Designing a minibinder against the bacterial endoribonuclease YbeY: what each edit teaches

The residue to notice first at this site is a phenylalanine on one of the target's strands. It is large, flat and greasy, with a proline and a leucine right after it in the chain and a second phenylalanine on another strand close by. Acidic residues flank this patch, so a binder here has to satisfy both oil and charge. The target is the endoribonuclease YbeY from Bacteria, possibly shown as a single domain, and the binder is a 69-residue minibinder. Everything below, structures and outcomes alike, comes from computer prediction; nothing has been measured at the bench.

Target sequence: MGKVNFEITTTALKGTLPRVPFENIKRKILGDSYDLSLVLIGDTLGKRLNKEHKNKNAPTNVLSFPLAKSEGEIFLNVRRAQRDARKFGHTPHEHVAFLFIHGCLHLKGFAHSRKMEEEEELLLKKLLK
Starting binder sequence: MSREEKETNMRLIVMVLEELLGQLSPEDQAKLEADWRELLAEVAKPDFDFEKIVEIKRRMYRKINEARA

Folding the sequences together gives this model.
Amino acid sequence: MGKVNFEITTTALKGTLPRVPFENIKRKILGDSYDLSLVLIGDTLGKRLNKEHKNKNAPTNVLSFPLAKSEGEIFLNVRRAQRDARKFGHTPHEHVAFLFIHGCLHLKGFAHSRKMEEEEELLLKKLLK
Amino acid sequence: MSREEKETNMRLIVMVLEELLGQLSPEDQAKLEADWRELLAEVAKPDFDFEKIVEIKRRMYRKINEARA
């Protein structure tokens, strides 16, 4: 049932995929009517995408792109996020969720700022319970 | 969205779909061949229709997810 306008596509990744509640997070931040595509990628594709994109202010583990007014796409390097988690005081599960929240807030219109960072941490604690 | 942003997004769409297709069996790749050709043909047009490109992308993601299910 595609009521939430949310699709997840996974590249070939080693190991188990994270059990992050992506759909709930997407619904809470972007709403039911926003059409979101999430692509879970690994290091090989992540490196290629970063090389092509050249966005210096975006986190290297997540890229978000508005495609229309109520449509967007997020590429999330799951394995890089899991490896970097300890540096941020997160579990691997928490950090994948944190970066997805980051991508959703960007699509919602937040600029990278202290306000956005505060919102990310609040949403992480609220939505991963 | 500016033309430059659309062109950047089209390149990323093609790059991701190329990777996903390469992970499928030859049989499943064949099922997507028409969509892939349609995508590449539209991307190559000087007057490409970005909404059409996004629709082809959605259709291909759906078929890829079904093939891998």
């Amino acid at each position: 049932m595609g009521k939430v306008n949310f699709e997840i596509t996974t590249t070939a990744l080693k190991g188990t995929l994270p059990r992050v509640p992506f759909e709930n997070i997407k619904r809470k931040i972007l709403g039911d009517s926003y059409d979101l595509s999430l692509v879970l990628i690994g290091d090989t594709l992540g490196k290629r995408l970063n090389k092509e994109h050249k966005n210096k202010n975006a986190p290297t583990n997540v890229l978000s792109f508005p495609l229309a007014k109520s449509e967007g796409e997020i590429f999330l390097n799951v394995r890089r996020a899991q490896r970097d988690a300890r540096k941020f005081g997160h579990t691997p599960h928490e950090h994948v969720a944190f970066l997805f929240i980051h991508g959703c807030l960007h699509l919602k219109g937040f600029a990278h700022s202290r306000k956005m960072e505060e919102e990310e941490e609040l949403l992480l604690k609220k939505l991963l319970k | 969205m500016s033309r430059e942003e659309k062109e950047t997004n089209m390149r990323l769409i093609v790059m991701v779909l190329e990777e996903l297709l390469g992970q499928l069996s030859p049989e499943d790749q064949a099922k997507l061949e028409a969509d892939w050709r349609e995508l590449l043909a539209e991307v190559a047009k000087p007057d490409f229709d970005f909404e059409k490109i996004v629709e082809i992308k959605r259709r291909m993601y759906r078929k890829i997810n079904e093939a891998r299910a």

The phenylalanine in question is the target's Phe65, followed by Pro66 and Leu67, with Phe75 nearby. In the starting design, binder helix 1 lays Asn9 and Leu12 against Phe65, while Met15 and Val16 reach the target helix carrying Leu45, Arg48, Leu49 and Glu52. Binder helix 3 sets Phe50 and Val54 on Leu67, pairs Lys57 with Glu73 and Arg58 with Glu71, and ends near the target's Thr9 and Thr10 with Asn65 and Arg68. This design is the first reference.

Step 1 combines p.Leu20Ala in helix 1 with p.Phe50Tyr in helix 3. The double variant is thought to leave this binder about as able to bind the target, so the reference stands. Leu20 touches the target's Thr9 and Thr11, and the smaller alanine keeps only Thr11. At position 50, contact with Leu67 becomes a hydrogen bond to that residue's backbone. Perhaps the new polar contact offsets the lost bulk.

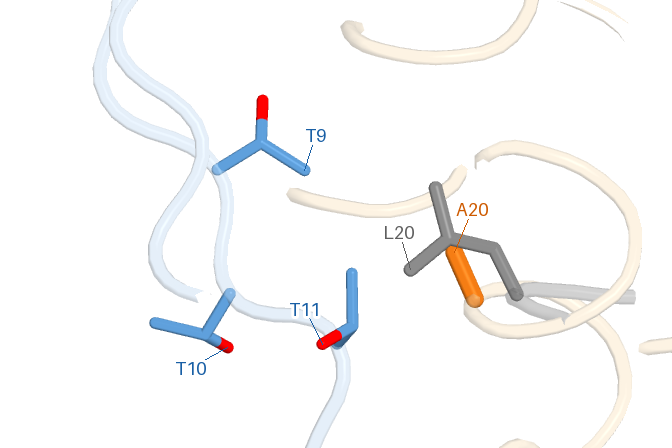
Close-up of p.Leu20Ala near target residues Thr9, Thr10 and Thr11, with the old side chain in gray, the new one in orange and the target in blue. Each close-up shows one of several predicted models, with close polar atoms joined by dashes; the text follows the consensus of the predictions, so the two can differ.

Step 2 tests p.Phe50Leu and p.Tyr61Lys, both in helix 3. Under this pair, binding to the target is predicted to be worse, and the reference is kept. Leu50 loses its steady hold on Leu67. Tyr61 had rested on Ser37, Val39 and Glu73; Lys61 bonds to Ser37 and forms a salt bridge with Glu73, but gives up Val39. The likely cost is greasy surface that a charge cannot replace.

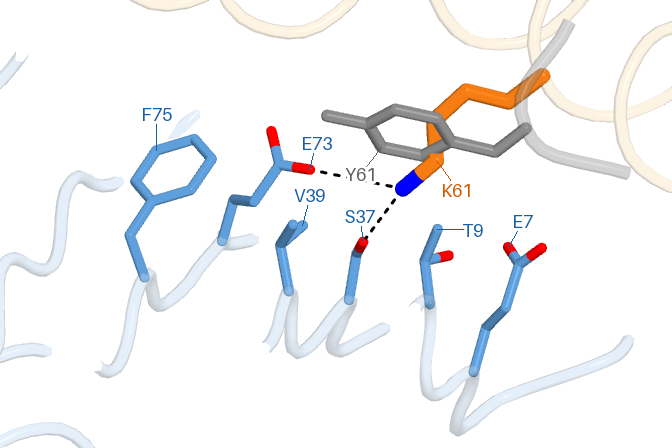
Close-up of p.Tyr61Lys with target residues Glu7, Thr9, Ser37, Val39, Glu73 and Phe75.

Step 3 brings together p.Glu18Phe in helix 1 with p.Arg58Lys and p.Arg68Tyr in helix 3. Benchmarked against the reference, the triple variant ranks about equal for predicted binding, and nothing is carried forward. Phe18 finds no steady partner. Lys58 holds Glu71 and adds Asp35, presumably because it keeps the positive charge. Tyr68 still touches Thr11 but loses the hydrogen bond to the backbone of Thr10.

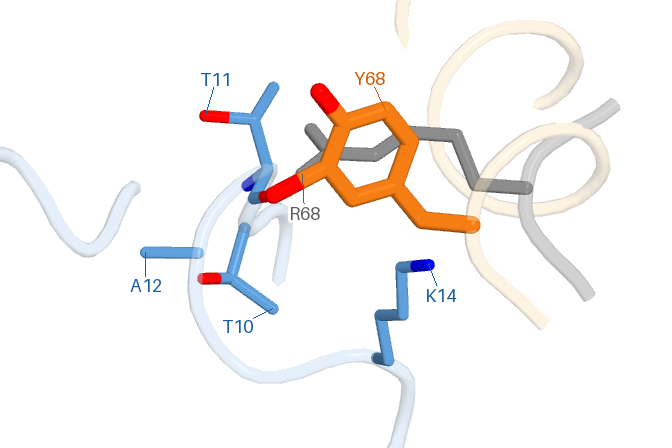
Close-up of p.Arg68Tyr with target residues Thr10, Thr11, Ala12 and Lys14.

Step 4 examines p.Glu19Lys in helix 1 alongside p.Arg68Tyr again. Predicted binding to the target is diminished by the pair, so the reference does not change. Glu19 makes a salt bridge with the target's Arg48; Lys19 keeps only its contact with Leu45. Two positive charges cannot pair, which probably hurts. Tyr68 now just grazes Thr10 and Thr11.

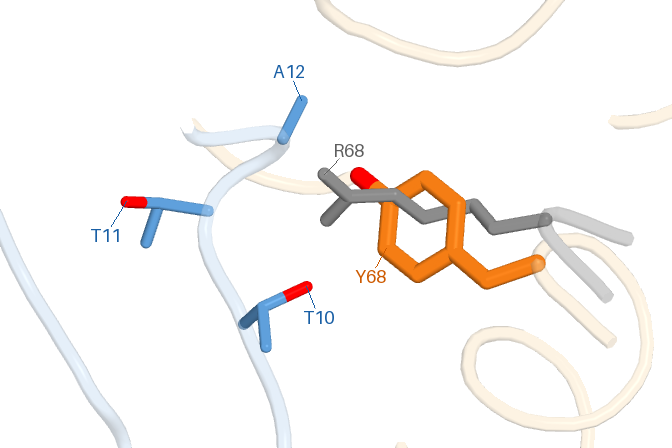
Close-up of p.Arg68Tyr, from the pairing with p.Glu19Lys, with target residues Thr10, Thr11 and Ala12.

Step 5 makes p.Tyr61Ser and p.Arg62Leu, neighbours in helix 3. The computed affinity of the binder for the target decreases relative to the reference, which is retained. Ser61 reaches none of the residues Tyr61 had touched, probably because it is too small. Residue 62 only brushes Glu7 before and after, and Asn65 loses its hydrogen bond to the backbone of Ile8.

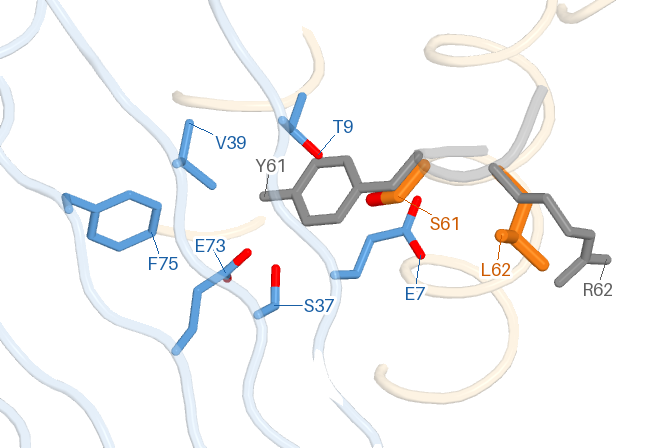
Close-up of p.Tyr61Ser and p.Arg62Leu with target residues Glu7, Thr9, Ser37, Val39, Glu73 and Phe75.

Step 6 introduces p.Leu20Tyr and p.Arg58Asn. With both in place, the interaction between binder and target is predicted to weaken, and the reference remains. Tyr20 actually gains contacts, adding Val39 and a hydrogen bond to the backbone of Leu40. Asn58 still bonds to Glu71, but without a charge, which may be the weaker arrangement. Gln23 also lets go of Ala12.

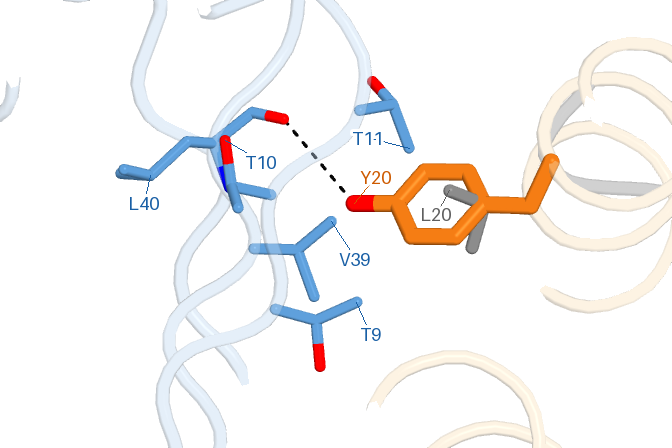
Close-up of p.Leu20Tyr with target residues Thr9, Thr10, Thr11, Val39 and Leu40.

Step 7 joins p.Met1Arg, p.Leu20Tyr and p.Arg68Lys. This variant is thought to leave the binder less able to bind the target, so the reference holds. Arg1 touches Pro66 and Leu67 and bonds to the backbone of Pro66, and Tyr20 again gathers extra contacts. Lys68 keeps Thr11 but loses the bond to the backbone of Thr10, and Tyr61 loses its packing against Glu73. The gains outnumber the losses, so the contacts do not explain the result.

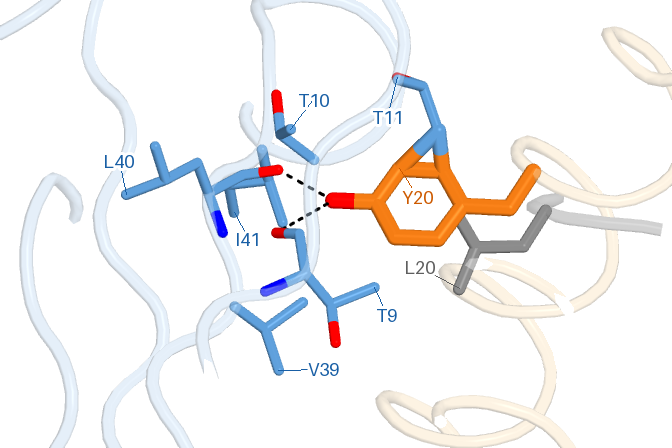
Close-up of p.Leu20Tyr, from the triple variant, with target residues Thr9, Thr10, Thr11, Val39, Leu40 and Ile41.

Step 8 pairs p.Met1Pro in the leading loop with p.Tyr61Leu in helix 3. Under these edits, binding to the target is predicted to be better, and both are carried forward into a new reference. The local contacts do not show why: Pro1 merely grazes Pro66 and Leu67, and Leu61 swaps Ser37, Val39 and Glu73 for Thr9 alone. Elsewhere, Thr8 now reaches His53 and Phe65, and Asn9 hydrogen-bonds to Glu73. Which edit helps is unknown.

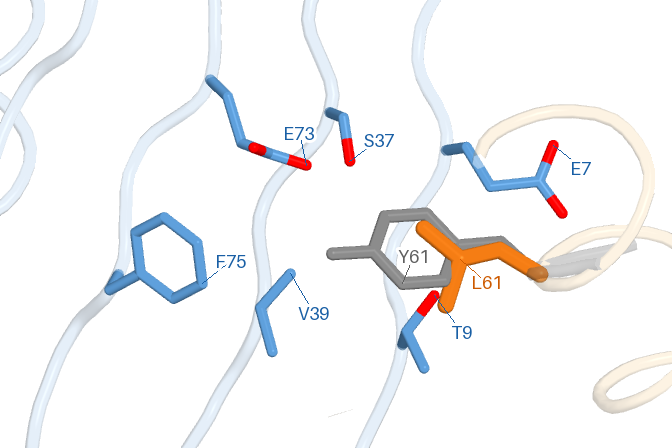
Close-up of p.Tyr61Leu with target residues Glu7, Thr9, Ser37, Val39, Glu73 and Phe75.

Step 9 applies p.Leu20Ala and p.Leu61Phe to that new reference. Benchmarked against it, the variant ranks lower for predicted binding and is set aside. Ala20 loses its contact with Thr11, probably for want of size. Phe61 touches Val39 as well as Thr9, yet Val54 drops Leu67.

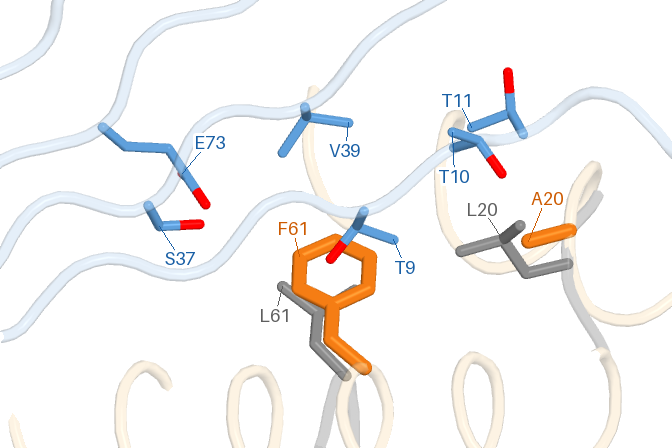
Close-up of p.Leu61Phe and p.Leu20Ala with target residues Thr9, Thr10, Thr11, Ser37, Val39 and Glu73.

Step 10 examines p.Leu20Tyr with p.Lys57Gly. Predicted binding to the target is strongly diminished, and the reference stays put. Tyr20 once more adds contacts, now including Leu45. Gly57 has no side chain with which to replace the salt bridge from Lys57 to Glu73, a plausible part of the loss, though the pair is not separated here.

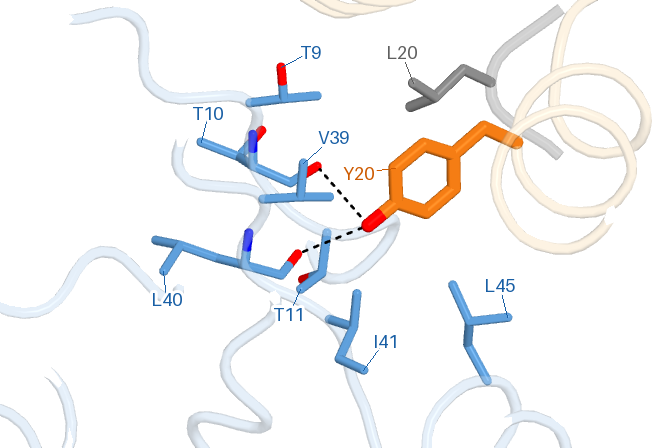
Close-up of p.Leu20Tyr, from the pairing with p.Lys57Gly, with target residues Thr9, Thr10, Thr11, Val39, Leu40, Ile41 and Leu45.

Step 11 changes three residues: p.Arg11Val in helix 1, with p.Arg62Ile and p.Asn65Glu in helix 3. The predicted affinity for the target decreases relative to the reference, which is kept. Val11 still touches Glu52 but loses the salt bridge. Asn65 had hydrogen-bonded to Glu7, Thr9 and the backbone of Ile8; Glu65 only skims Thr9, plausibly because its negative charge is unwelcome near Glu7. Ile62 finds no steady contact.

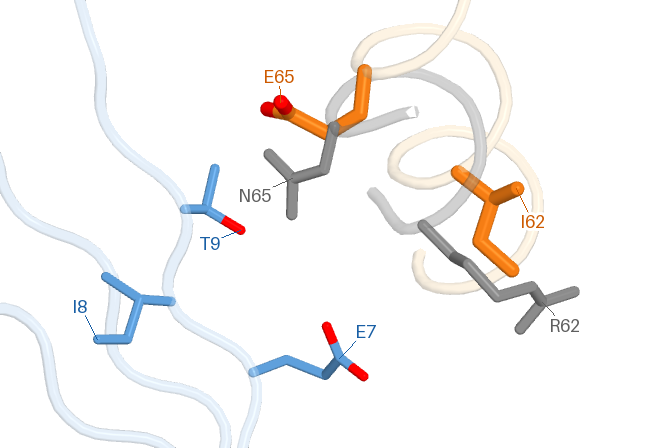
Close-up of p.Asn65Glu and p.Arg62Ile with target residues Glu7, Ile8 and Thr9.

Step 12 introduces p.Asn9Leu and p.Arg68Leu. With them, the interaction between binder and target is predicted to weaken, leaving the reference as it was. Leu9 spreads over Phe65, Leu67 and Phe75 but forfeits the hydrogen bond to Glu73. Leu68 loses both of Arg68's bonds to Thr10, one of them to its backbone. Leucine cannot hydrogen-bond through its side chain, which may be the price at both positions.

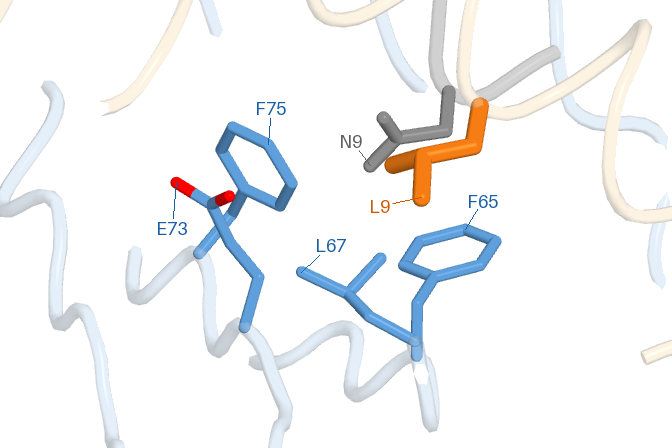
Close-up of p.Asn9Leu with target residues Phe65, Leu67, Glu73 and Phe75.

Step 13 combines p.Glu19Lys, p.Leu20Ala and p.Leu61Ile. The variant is thought to leave this binder far less able to bind the target, and the reference survives. Lys19 touches Thr11 and Leu45 but drops the bond to the backbone of Ala12, Ala20 touches nothing steadily, and Ile61 only grazes its surroundings. Asn65 also loses Glu7 and Thr9. Lost side-chain size at position 20 may contribute, but the three edits cannot be told apart.

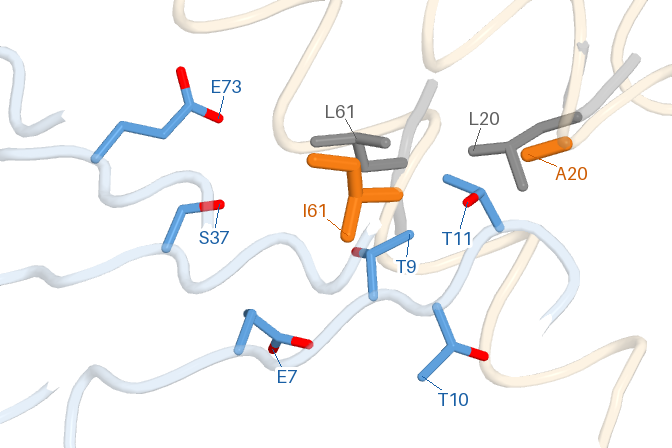
Close-up of p.Leu61Ile and p.Leu20Ala with target residues Glu7, Thr9, Thr10, Thr11, Ser37 and Glu73.

Step 14 makes p.Glu5Ser and p.Leu12Phe in helix 1. Under this pair, binding to the target is predicted to be better, and both edits join the reference. Residue 5 barely meets Phe65 before or after. Phe12 keeps everything Leu12 touched, namely Leu49, Glu52, Phe65 and Phe75, and adds His53 and Leu63. A larger aromatic ring among greasy neighbours is a likely reason.

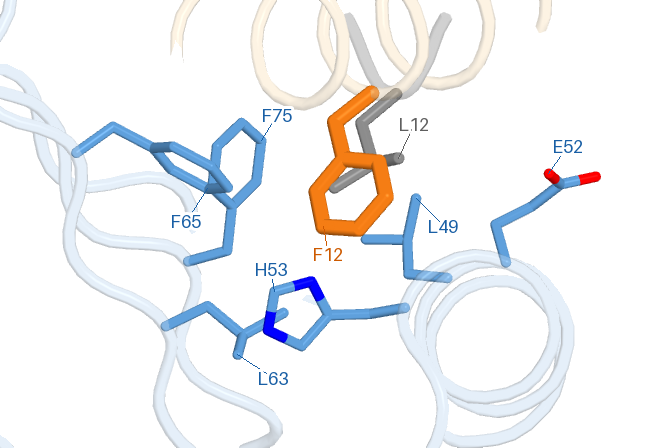
Close-up of p.Leu12Phe with target residues Leu49, Glu52, His53, Leu63, Phe65 and Phe75.

Step 15 tries p.Phe12Trp, p.Glu19Lys and p.Phe50His on the updated reference. Benchmarked against it, the triple variant ranks far lower for predicted binding and is dropped. Trp12 gains Ile41 and a hydrogen bond to Glu52 but loses His53. Lys19 touches Thr11 and Leu45, and His50 still meets Leu67. With so much contact kept, the size of the drop goes unexplained.

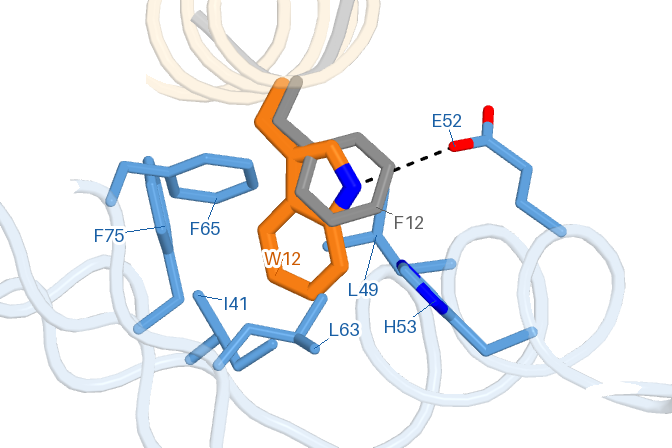
Close-up of p.Phe12Trp with target residues Ile41, Leu49, Glu52, His53, Leu63, Phe65 and Phe75.

Step 16 examines p.Asn9Trp and p.Ile13Met in helix 1 with p.Glu55Arg in helix 3. Predicted binding to the target is enhanced, and all three edits enter the reference. Asn9 touches Phe65 and bonds to Glu73; Trp9 does both and also covers Leu67 and Phe75. That mix of aromatic bulk and a polar group is a plausible source of the gain. Met13 only grazes Phe75, and residue 55 has no steady contact either way.

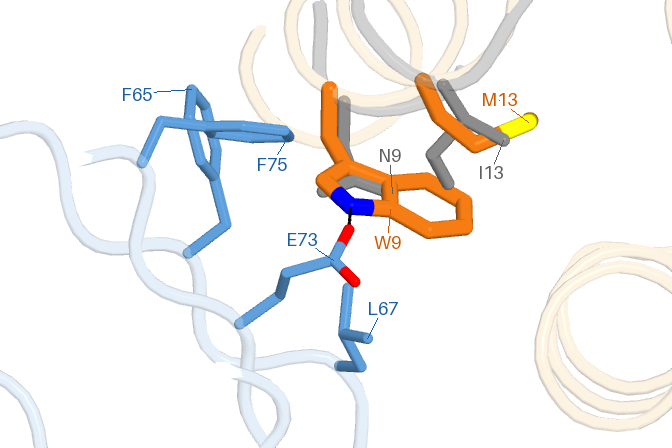
Close-up of p.Asn9Trp and p.Ile13Met with target residues Phe65, Leu67, Glu73 and Phe75.

Step 17 sets p.Glu4Pro beside p.Arg68Asn. The modelled affinity for the target decreases relative to the reference, which is unchanged. Pro4 gains contact with Phe65, where Glu4 had none. Asn68 loses both bonds to Thr10, perhaps because it is shorter than arginine.

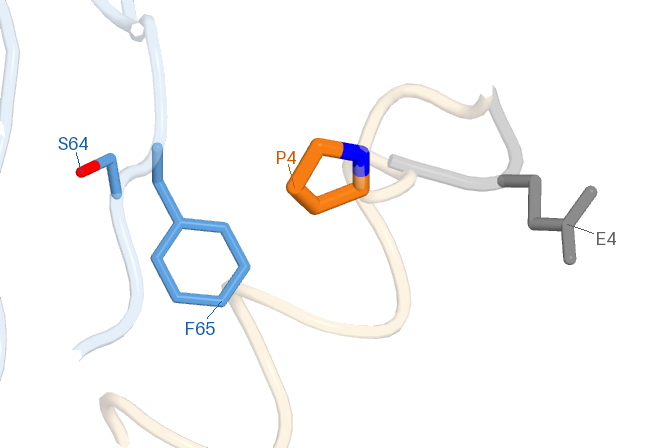
Close-up of p.Glu4Pro, with the old binder laid onto the new pose, and target residues Ser64 and Phe65.

Step 18 puts p.Glu4Pro together with p.Gly22Pro, both in helix 1. Once they are introduced, the predicted interaction between binder and target persists about unaltered, and neither is adopted. Pro4 again meets Phe65, residue 22 touches nothing before or after, and Leu20 loses Thr9. The new contact at Phe65 may simply be balanced by that loss.

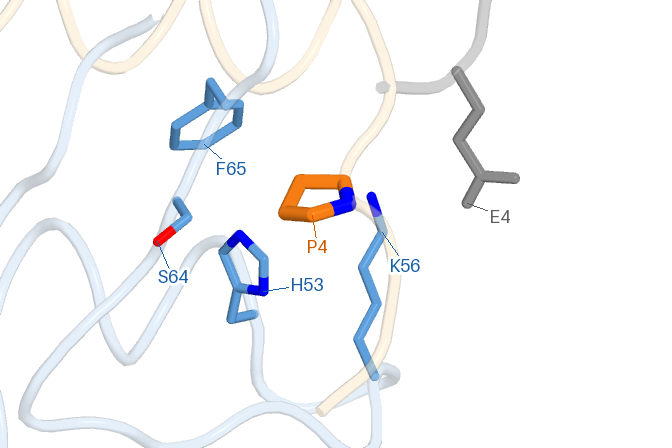
Close-up of p.Glu4Pro, from the pairing with p.Gly22Pro, with the old binder laid onto the new pose and target residues His53, Lys56, Ser64 and Phe65.

The best design overall is therefore the reference set at step 16, carrying p.Met1Pro, p.Glu5Ser, p.Asn9Trp, p.Leu12Phe, p.Ile13Met, p.Glu55Arg and p.Tyr61Leu. It is predicted to bind far better than the starting design, and its modelled interface is a confident one.

Best binder sequence: PSRESKETWMRFMVMVLEELLGQLSPEDQAKLEADWRELLAEVAKPDFDFEKIVRIKRRMLRKINEARA

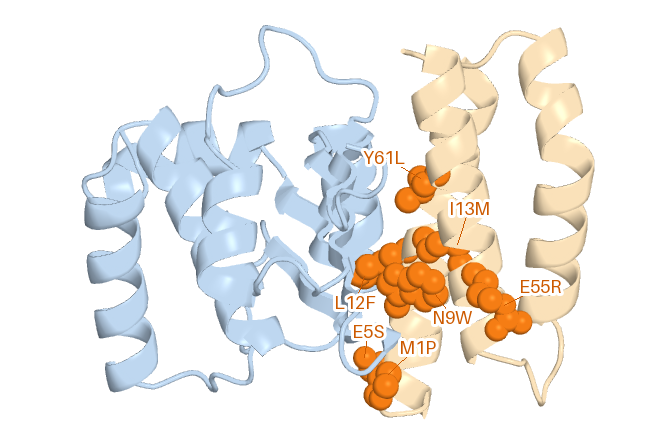
The whole final complex, with the target in pale blue, the binder in pale orange and the side chains that differ from the start as orange spheres.

What does this target want from a binder? The predictions favor large aromatic side chains from helix 1 over the patch of Phe65, Leu67 and Phe75. Phenylalanine at 12 and tryptophan at 9 both arrive in improved designs, though always with other edits. At 9, the side chain should also hydrogen-bond to Glu73: leucine covers the patch without that bond and fares worse, in company with a change at 68. Bigger is not automatically better, since tryptophan at 12 appears only in a much poorer variant.

Around the patch, charge matters. Lysine at 57 and a basic residue at 58 suit Glu73, Glu71 and Asp35, and Arg11 suits Glu52. Asn65 and Arg68 serve the polar edge at Glu7, Thr9 and Thr10. Every replacement tried at 68 loses the bond to the backbone of Thr10, and all but one of those variants rank lower; the exception, a tyrosine, merely ties. Position 50 favors an aromatic ring on Leu67: tyrosine is tolerated, while leucine and histidine appear only in weaker variants.

The predictions advise against lysine at 19 and tyrosine at 20, which rank lower each time they appear, though never alone. Leucine at 20 is the safe choice, as alanine ties once and then falls short twice. Position 61 stays puzzling: leucine arrives with an improvement, yet has no steady contact in the best design, so it is better kept than explained. The broader lesson is that adding contacts is not enough; they need to come without giving up the charge pairs and hydrogen bonds around the greasy center.